Designing a nanobody against a cyanobacterial UPF0033 domain

How can one binder suit a surface that is both oily and charged? On this UPF0033 domain-containing protein from Cyanophyceae, a helical patch mixes nonpolar side chains, which favor burial, with arginines and a glutamate, which need water or polar partners.

Target sequence: MEARQPDQVLDLCGTPCPLNFIRCRLALETLASGQCLQVDLDPGEPEEMVVPGLRRDGHAVTVERLGPDRVRLLVICSGE

Starting nanobody, 112 residues: EVQLVESGGGLVQAGGSLRLSCVASGITIENLYMAWYRQPPGNERDWVATIFRDELWYADSVKGRFTVSRDNAKNTLYLQMNSLEPEDTATYYCWDFKREIWGQGTLVTVSS

Numbering runs sequentially along each chain and follows no antibody scheme. All structures and outcomes here are computed, and none is measured. Every substitution is in the nanobody, and each round is compared with the working design, the best so far.

Q: Round 1 makes F97I in CDR3, where the phenylalanine lies against the target's L19, I22 and L26. What happens?

A: Predicted affinity increases, and F97I enters the working design. Of those three partners, isoleucine keeps only I22, and the nanobody's framework W47 also loses the target's L19. A compact, branched side chain may fit more comfortably, though the contacts alone do not explain the gain.

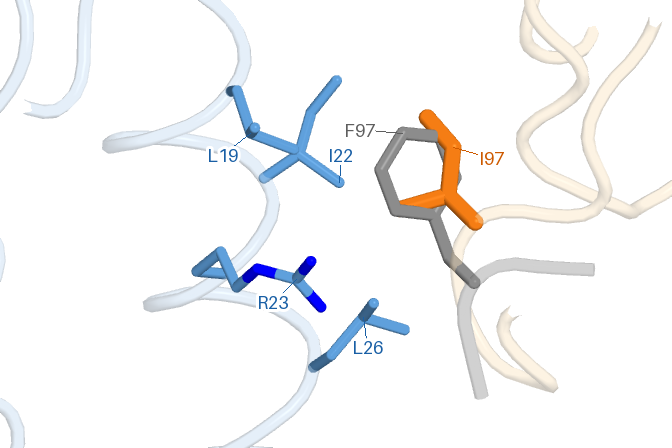
F97I beside target L19, I22, R23 and L26, with the old side chain gray, the new one orange and target residues blue. Throughout, dashed lines are the polar contacts of just the one model drawn; the discussion ignores those that don't recur across predictions.

Q: Round 2 tries F52W+E55D in CDR2. F52 grazes the target's R25, while E55 forms a salt bridge with it. How does the pair fare?

A: Predicted affinity decreases sharply, and the working design stands. No reliable binding arrangement emerges. Aspartate may be too short to reach R25, or tryptophan too bulky beside it; the pair cannot tell us which.

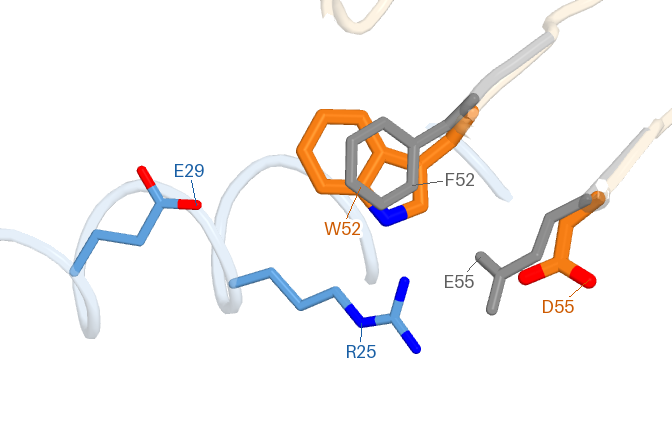
F52W+E55D laid onto the earlier pose, with target R25 and E29.

Q: Round 3 makes F52Y alone, adding a hydroxyl to the ring that brushes the target's R25. What follows?

A: Predicted affinity is about unchanged, so F52 stays. Tyrosine makes only glancing contact with the target's R25 and E29, suggesting that its hydroxyl finds no firm partner.

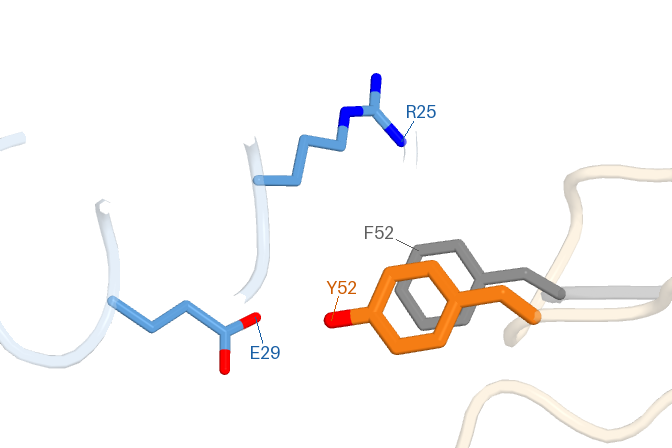
F52Y near target R25 and E29.

Q: Round 4 tests K98F in CDR3, where lysine rests against the target's L26. What is the result?

A: The variant is far inferior by the score and is dropped. The model cannot place it with confidence. Lysine offers a carbon chain for L26 and a positive tip that suits the target's nearby E29, whereas a rigid, uncharged ring probably cannot serve both.

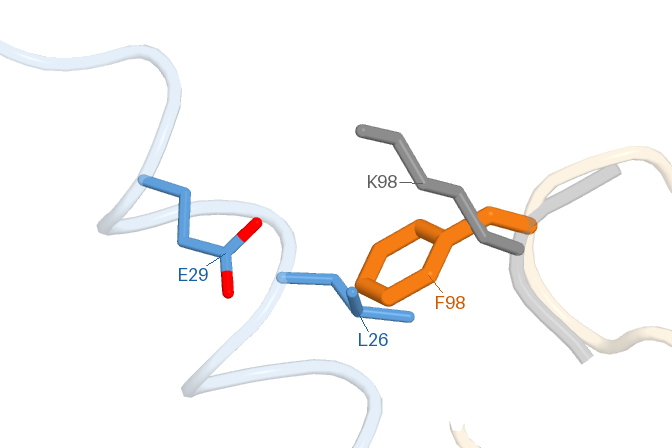
K98F overlaid on the earlier pose, with target L26 and E29.

Q: Round 5 combines F52Q+W95M. F52 skims the target's R25, and W95 in CDR3 leans on its L19. Which way does the prediction move?

A: Predicted affinity decreases, and neither substitution is kept. Neither new residue holds a stable contact with the target. Losing tryptophan's broad cover over L19 is a plausible cost, but the glutamine could contribute too.

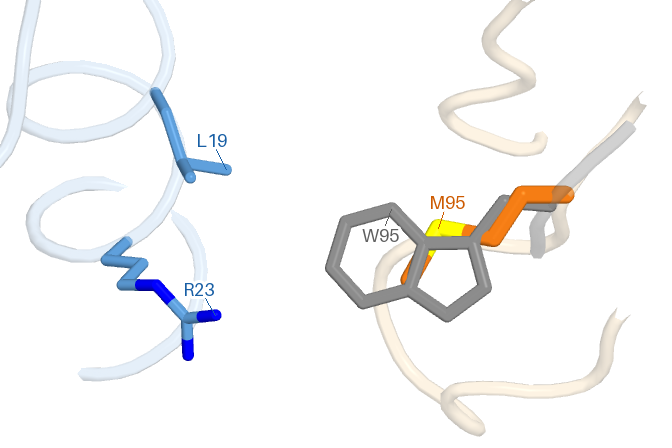
W95M near target L19 and R23.

Q: Round 6 makes Y33L in CDR1. The tyrosine sits against the target's I22 and L26 and hydrogen-bonds to its R25. How does leucine compare?

A: It is much inferior by the score, so Y33 remains. The complex becomes uncertain. Leucine is nonpolar but has neither a flat ring nor a hydroxyl, which suggests that hydrophobicity alone is insufficient here.

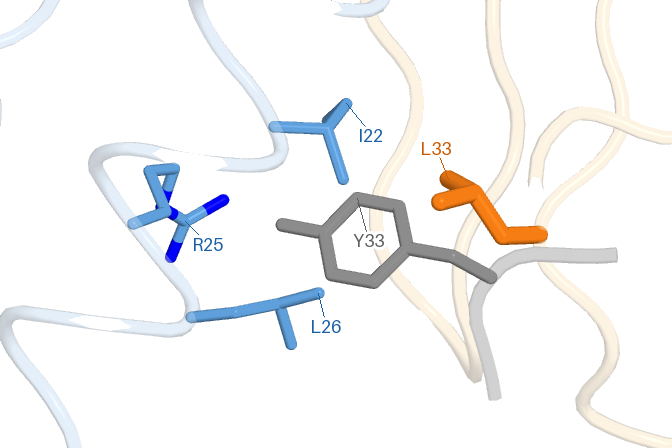
Y33L with target I22, R25 and L26.

Q: Round 7 tries Y33H+F52M, replacing the tyrosine that touches the target's I22, R25 and L26 and the phenylalanine at the edge of R25. What happens?

A: Predicted affinity drops steeply, and both are discarded. No dependable pose is found. Histidine can hydrogen-bond but may lack tyrosine's reach and nonpolar area; methionine's share of the loss is unknown.

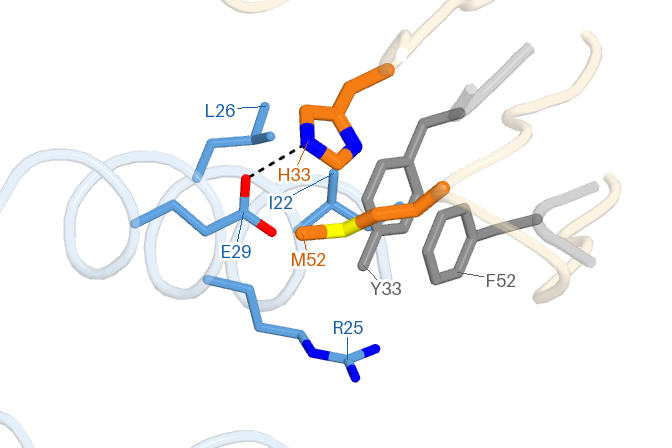
Y33H+F52M with target I22, R25, L26 and E29.

Q: Round 8 tests Y33S, again at the tyrosine spanning the target's I22, R25 and L26. What does a smaller hydroxyl-bearing residue do?

A: A large decrease in predicted affinity rules it out. Its placement is unresolved. Serine's hydroxyl sits close to the backbone, probably too far from R25, and no ring remains to cover the nonpolar pair.

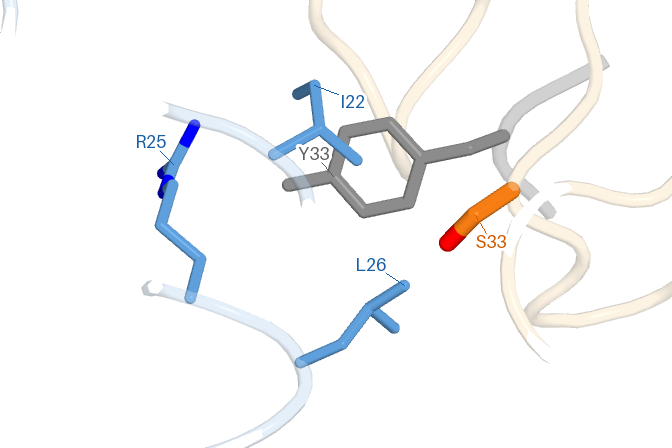
Y33S with target I22, R25 and L26.

Q: Round 9 pairs E55D+W95E. E55 bridges to the target's R25, and W95 contacts its L19. What is the outcome?

A: The pair is far inferior by the score and is set aside. It yields no trustworthy complex. A charge against L19 would be costly to bury, and the shorter acid may weaken the salt bridge, but neither substitution is tested alone.

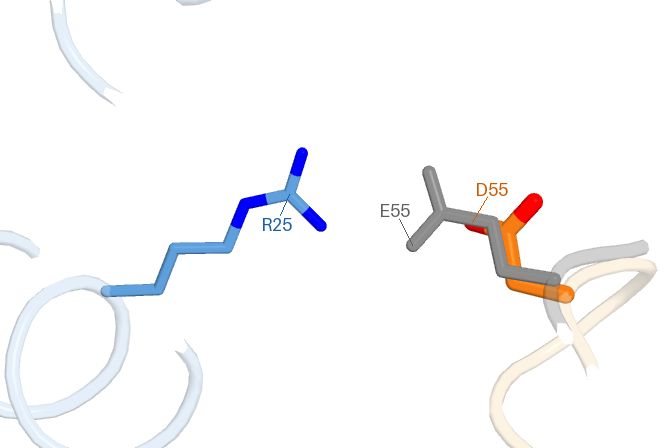
E55D beside target R25.

Q: Round 10 makes T50R in CDR2, where threonine only lightly touches the target's I22 in the working design. How does arginine fare?

A: Predicted affinity decreases greatly, so T50 is retained. The model settles on no convincing arrangement. A long, charged side chain probably crowds this nonpolar area, so a light contact need not mean spare room.

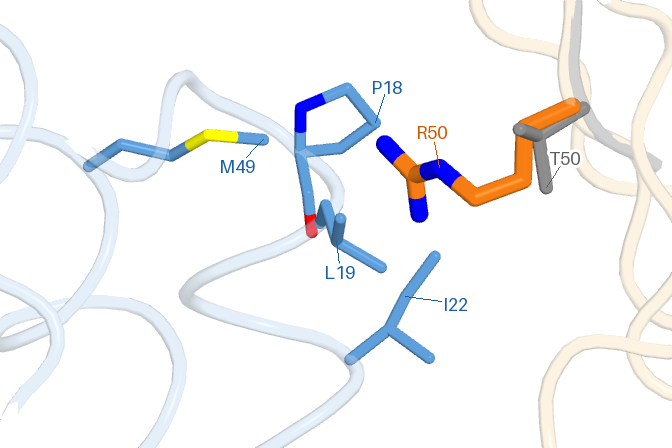
T50R laid onto the earlier pose, with target P18, L19, I22 and M49.

Q: Round 11 tries Y33I+W95D. Y33 engages the target's I22, R25 and L26, while W95 covers L19. What follows?

A: By the score this variant is far inferior, and it goes no further. Its docking is unreliable. Isoleucine cannot supply tyrosine's hydrogen bond, and aspartate is a poor partner for leucine; either could account for the loss.

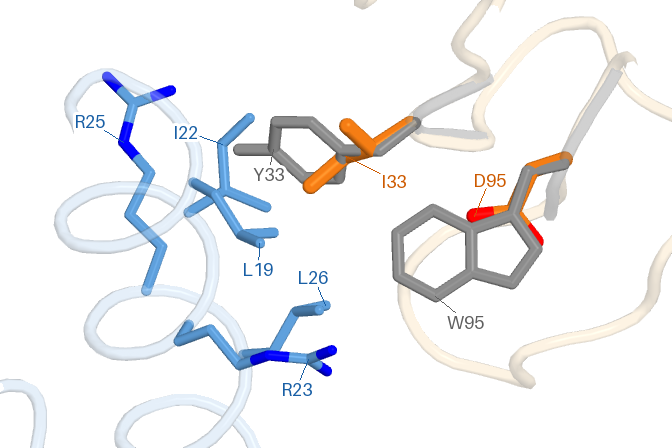
Y33I+W95D overlaid on the earlier pose, with target L19, I22, R23, R25 and L26.

Q: Round 12 makes E100L in CDR3, where glutamate forms a salt bridge with the target's R23. What happens?

A: Predicted affinity falls heavily, and leucine is rejected. No firm pose results. The position may need a polar or negative side chain near that arginine, although this round cannot show that the bridge itself is required.

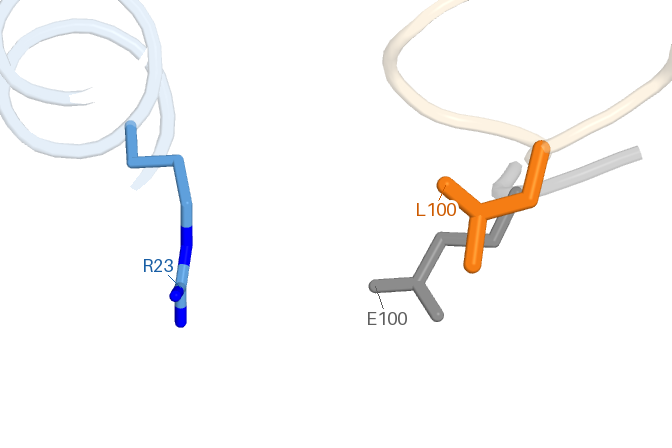
E100L beside target R23.

Q: Round 13 tests I97D at the isoleucine that nestles against the target's I22. What is the result?

A: Predicted affinity decreases markedly, so I97 stays. The binding geometry is left in doubt. Although the target's R23 is nearby, aspartate would face mainly nonpolar neighbors, which probably cannot repay the cost of stripping away its water.

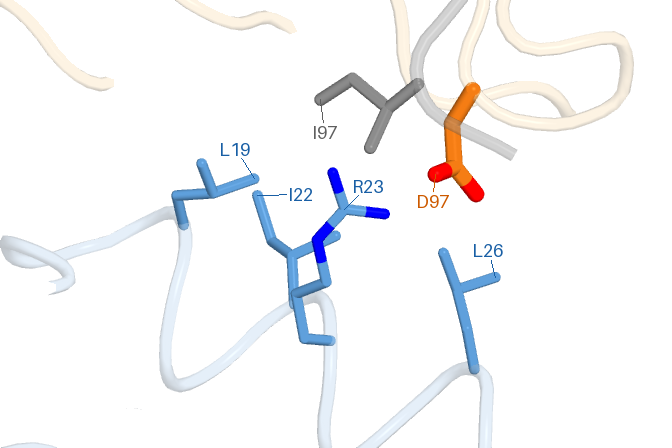
I97D laid onto the earlier pose, with target L19, I22, R23 and L26.

Q: Round 14 combines Y33N+I97V. Both old residues touch the target's I22, and Y33 also reaches R25 and L26. How does this compare?

A: It is greatly inferior by the score and is not carried forward. No credible pose appears. Both substitutions shrink the cover over I22, but since replacing Y33 alone is already so costly, little can be concluded about valine.

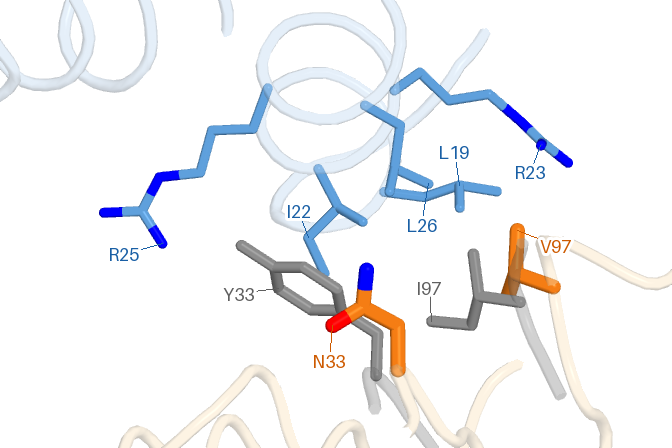
Y33N+I97V overlaid on the earlier pose, with target L19, I22, R23, R25 and L26.

Q: Round 15 makes W57M in CDR2, where tryptophan lies against the target's P18 and I22. What does methionine do?

A: Predicted affinity decreases substantially, leaving W57 in place. The model loses confidence in the complex. Proline stacks well on aromatic rings, and a narrow, flexible methionine probably cannot replace that flat surface.

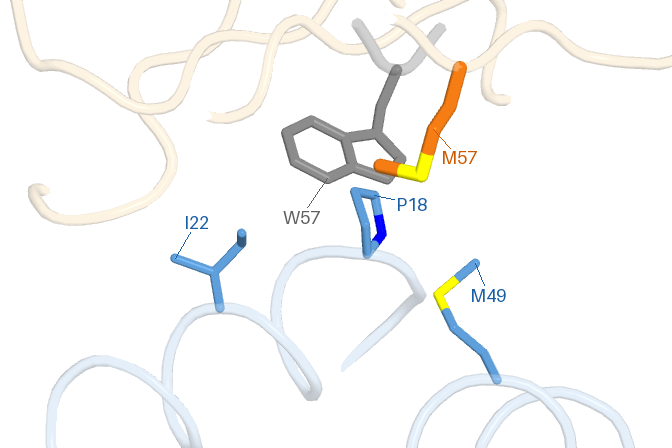
W57M with target P18, I22 and M49.

Q: Round 16 tries E100D, shortening the acid that pairs with the target's R23. What follows?

A: The variant is superior by the score, and E100D joins F97I in the working design. Aspartate holds no steady target contact, while the nanobody's W57 gains one with the target's F21. The salt bridge therefore appears dispensable. Taken with E100L, this suggests that retaining charge or polarity matters, and that the shorter acid may allow slightly different seating.

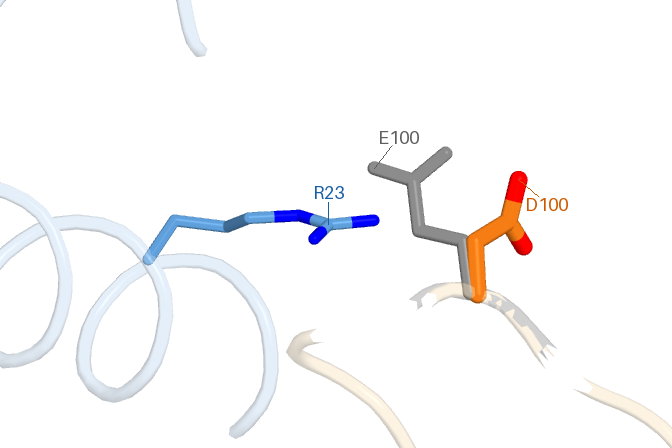
E100D beside target R23.

Q: Round 17 tests Y33Q+E55P. Both old residues bond to the target's R25, and Y33 also covers I22 and L26. What happens?

A: Predicted affinity plunges, and the working design is unchanged. The variant cannot be positioned reliably. Glutamine lacks the ring, while proline removes the charge and may distort CDR2; their separate effects are unknown.

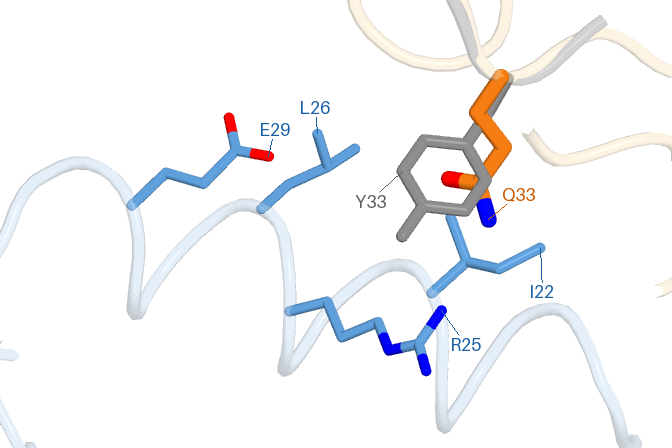
Y33Q laid onto the earlier pose, with target I22, R25, L26 and E29.

Q: Round 18 makes Y33D, putting an acid where tyrosine meets the target's R25, I22 and L26. How does it fare?

A: It is far inferior by the score, and tyrosine is kept. No well-defined complex emerges. Aspartate could attract arginine in principle, but like every other replacement tried here, it probably cannot combine nonpolar coverage with polar reach.

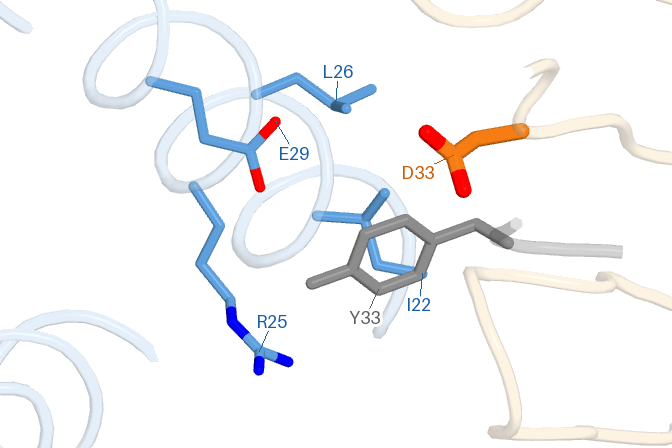
Y33D with target I22, R25, L26 and E29.

Q: Round 19 tries L32A+M34I in CDR1, where neither old residue holds a lasting contact with the target. What is the outcome?

A: Predicted affinity increases, and both enter the working design. Neither new residue has a steady target contact, so direct interactions do not explain the gain. They flank Y33 and may help position it, but neither can be credited separately.

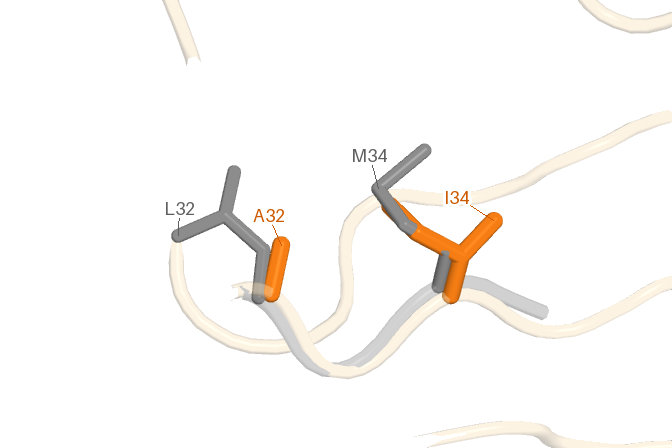
L32A+M34I, with no target residue close enough to be drawn.

The best design overall carries L32A+M34I+F97I+E100D. It is far superior to the start by the score, and its interface is predicted with confidence.

Final nanobody: EVQLVESGGGLVQAGGSLRLSCVASGITIENAYIAWYRQPPGNERDWVATIFRDELWYADSVKGRFTVSRDNAKNTLYLQMNSLEPEDTATYYCWDIKRDIWGQGTLVTVSS

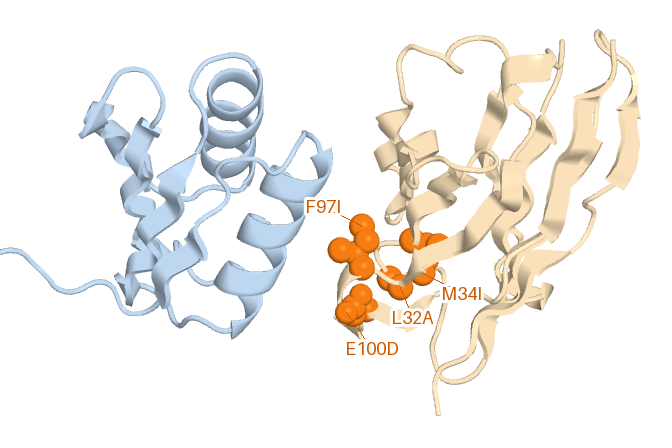
The whole final complex, with the target pale blue, the nanobody pale orange and side chains that differ from the start as orange spheres.

The predictions favor nonpolar cover over the target's hydrophobic patch. In the final model, the nanobody's W47 and W57 meet the target's P18, W57 also reaches F21, W95 covers L19, and the compact I97 touches L19 and I22. Tyrosine at nanobody position 33 has the strongest support, lying on the target's I22 and L26 while hydrogen-bonding to R25. Complementary charges complete the interface: the nanobody's E55 pairs with the target's R25, and its K98 rests on L26 and forms a salt bridge with E29.

Elsewhere on the nanobody, the predictions favor a small residue at 50, phenylalanine or tyrosine at 52, aspartate at 100, and alanine with isoleucine at 32 and 34. They argue against replacing Y33 or W57, introducing charge at 50 or 97, and exchanging the charged residues at 98 or 100 for hydrophobic ones. Keeping E55 and W95 also looks prudent, although that evidence comes only from paired substitutions.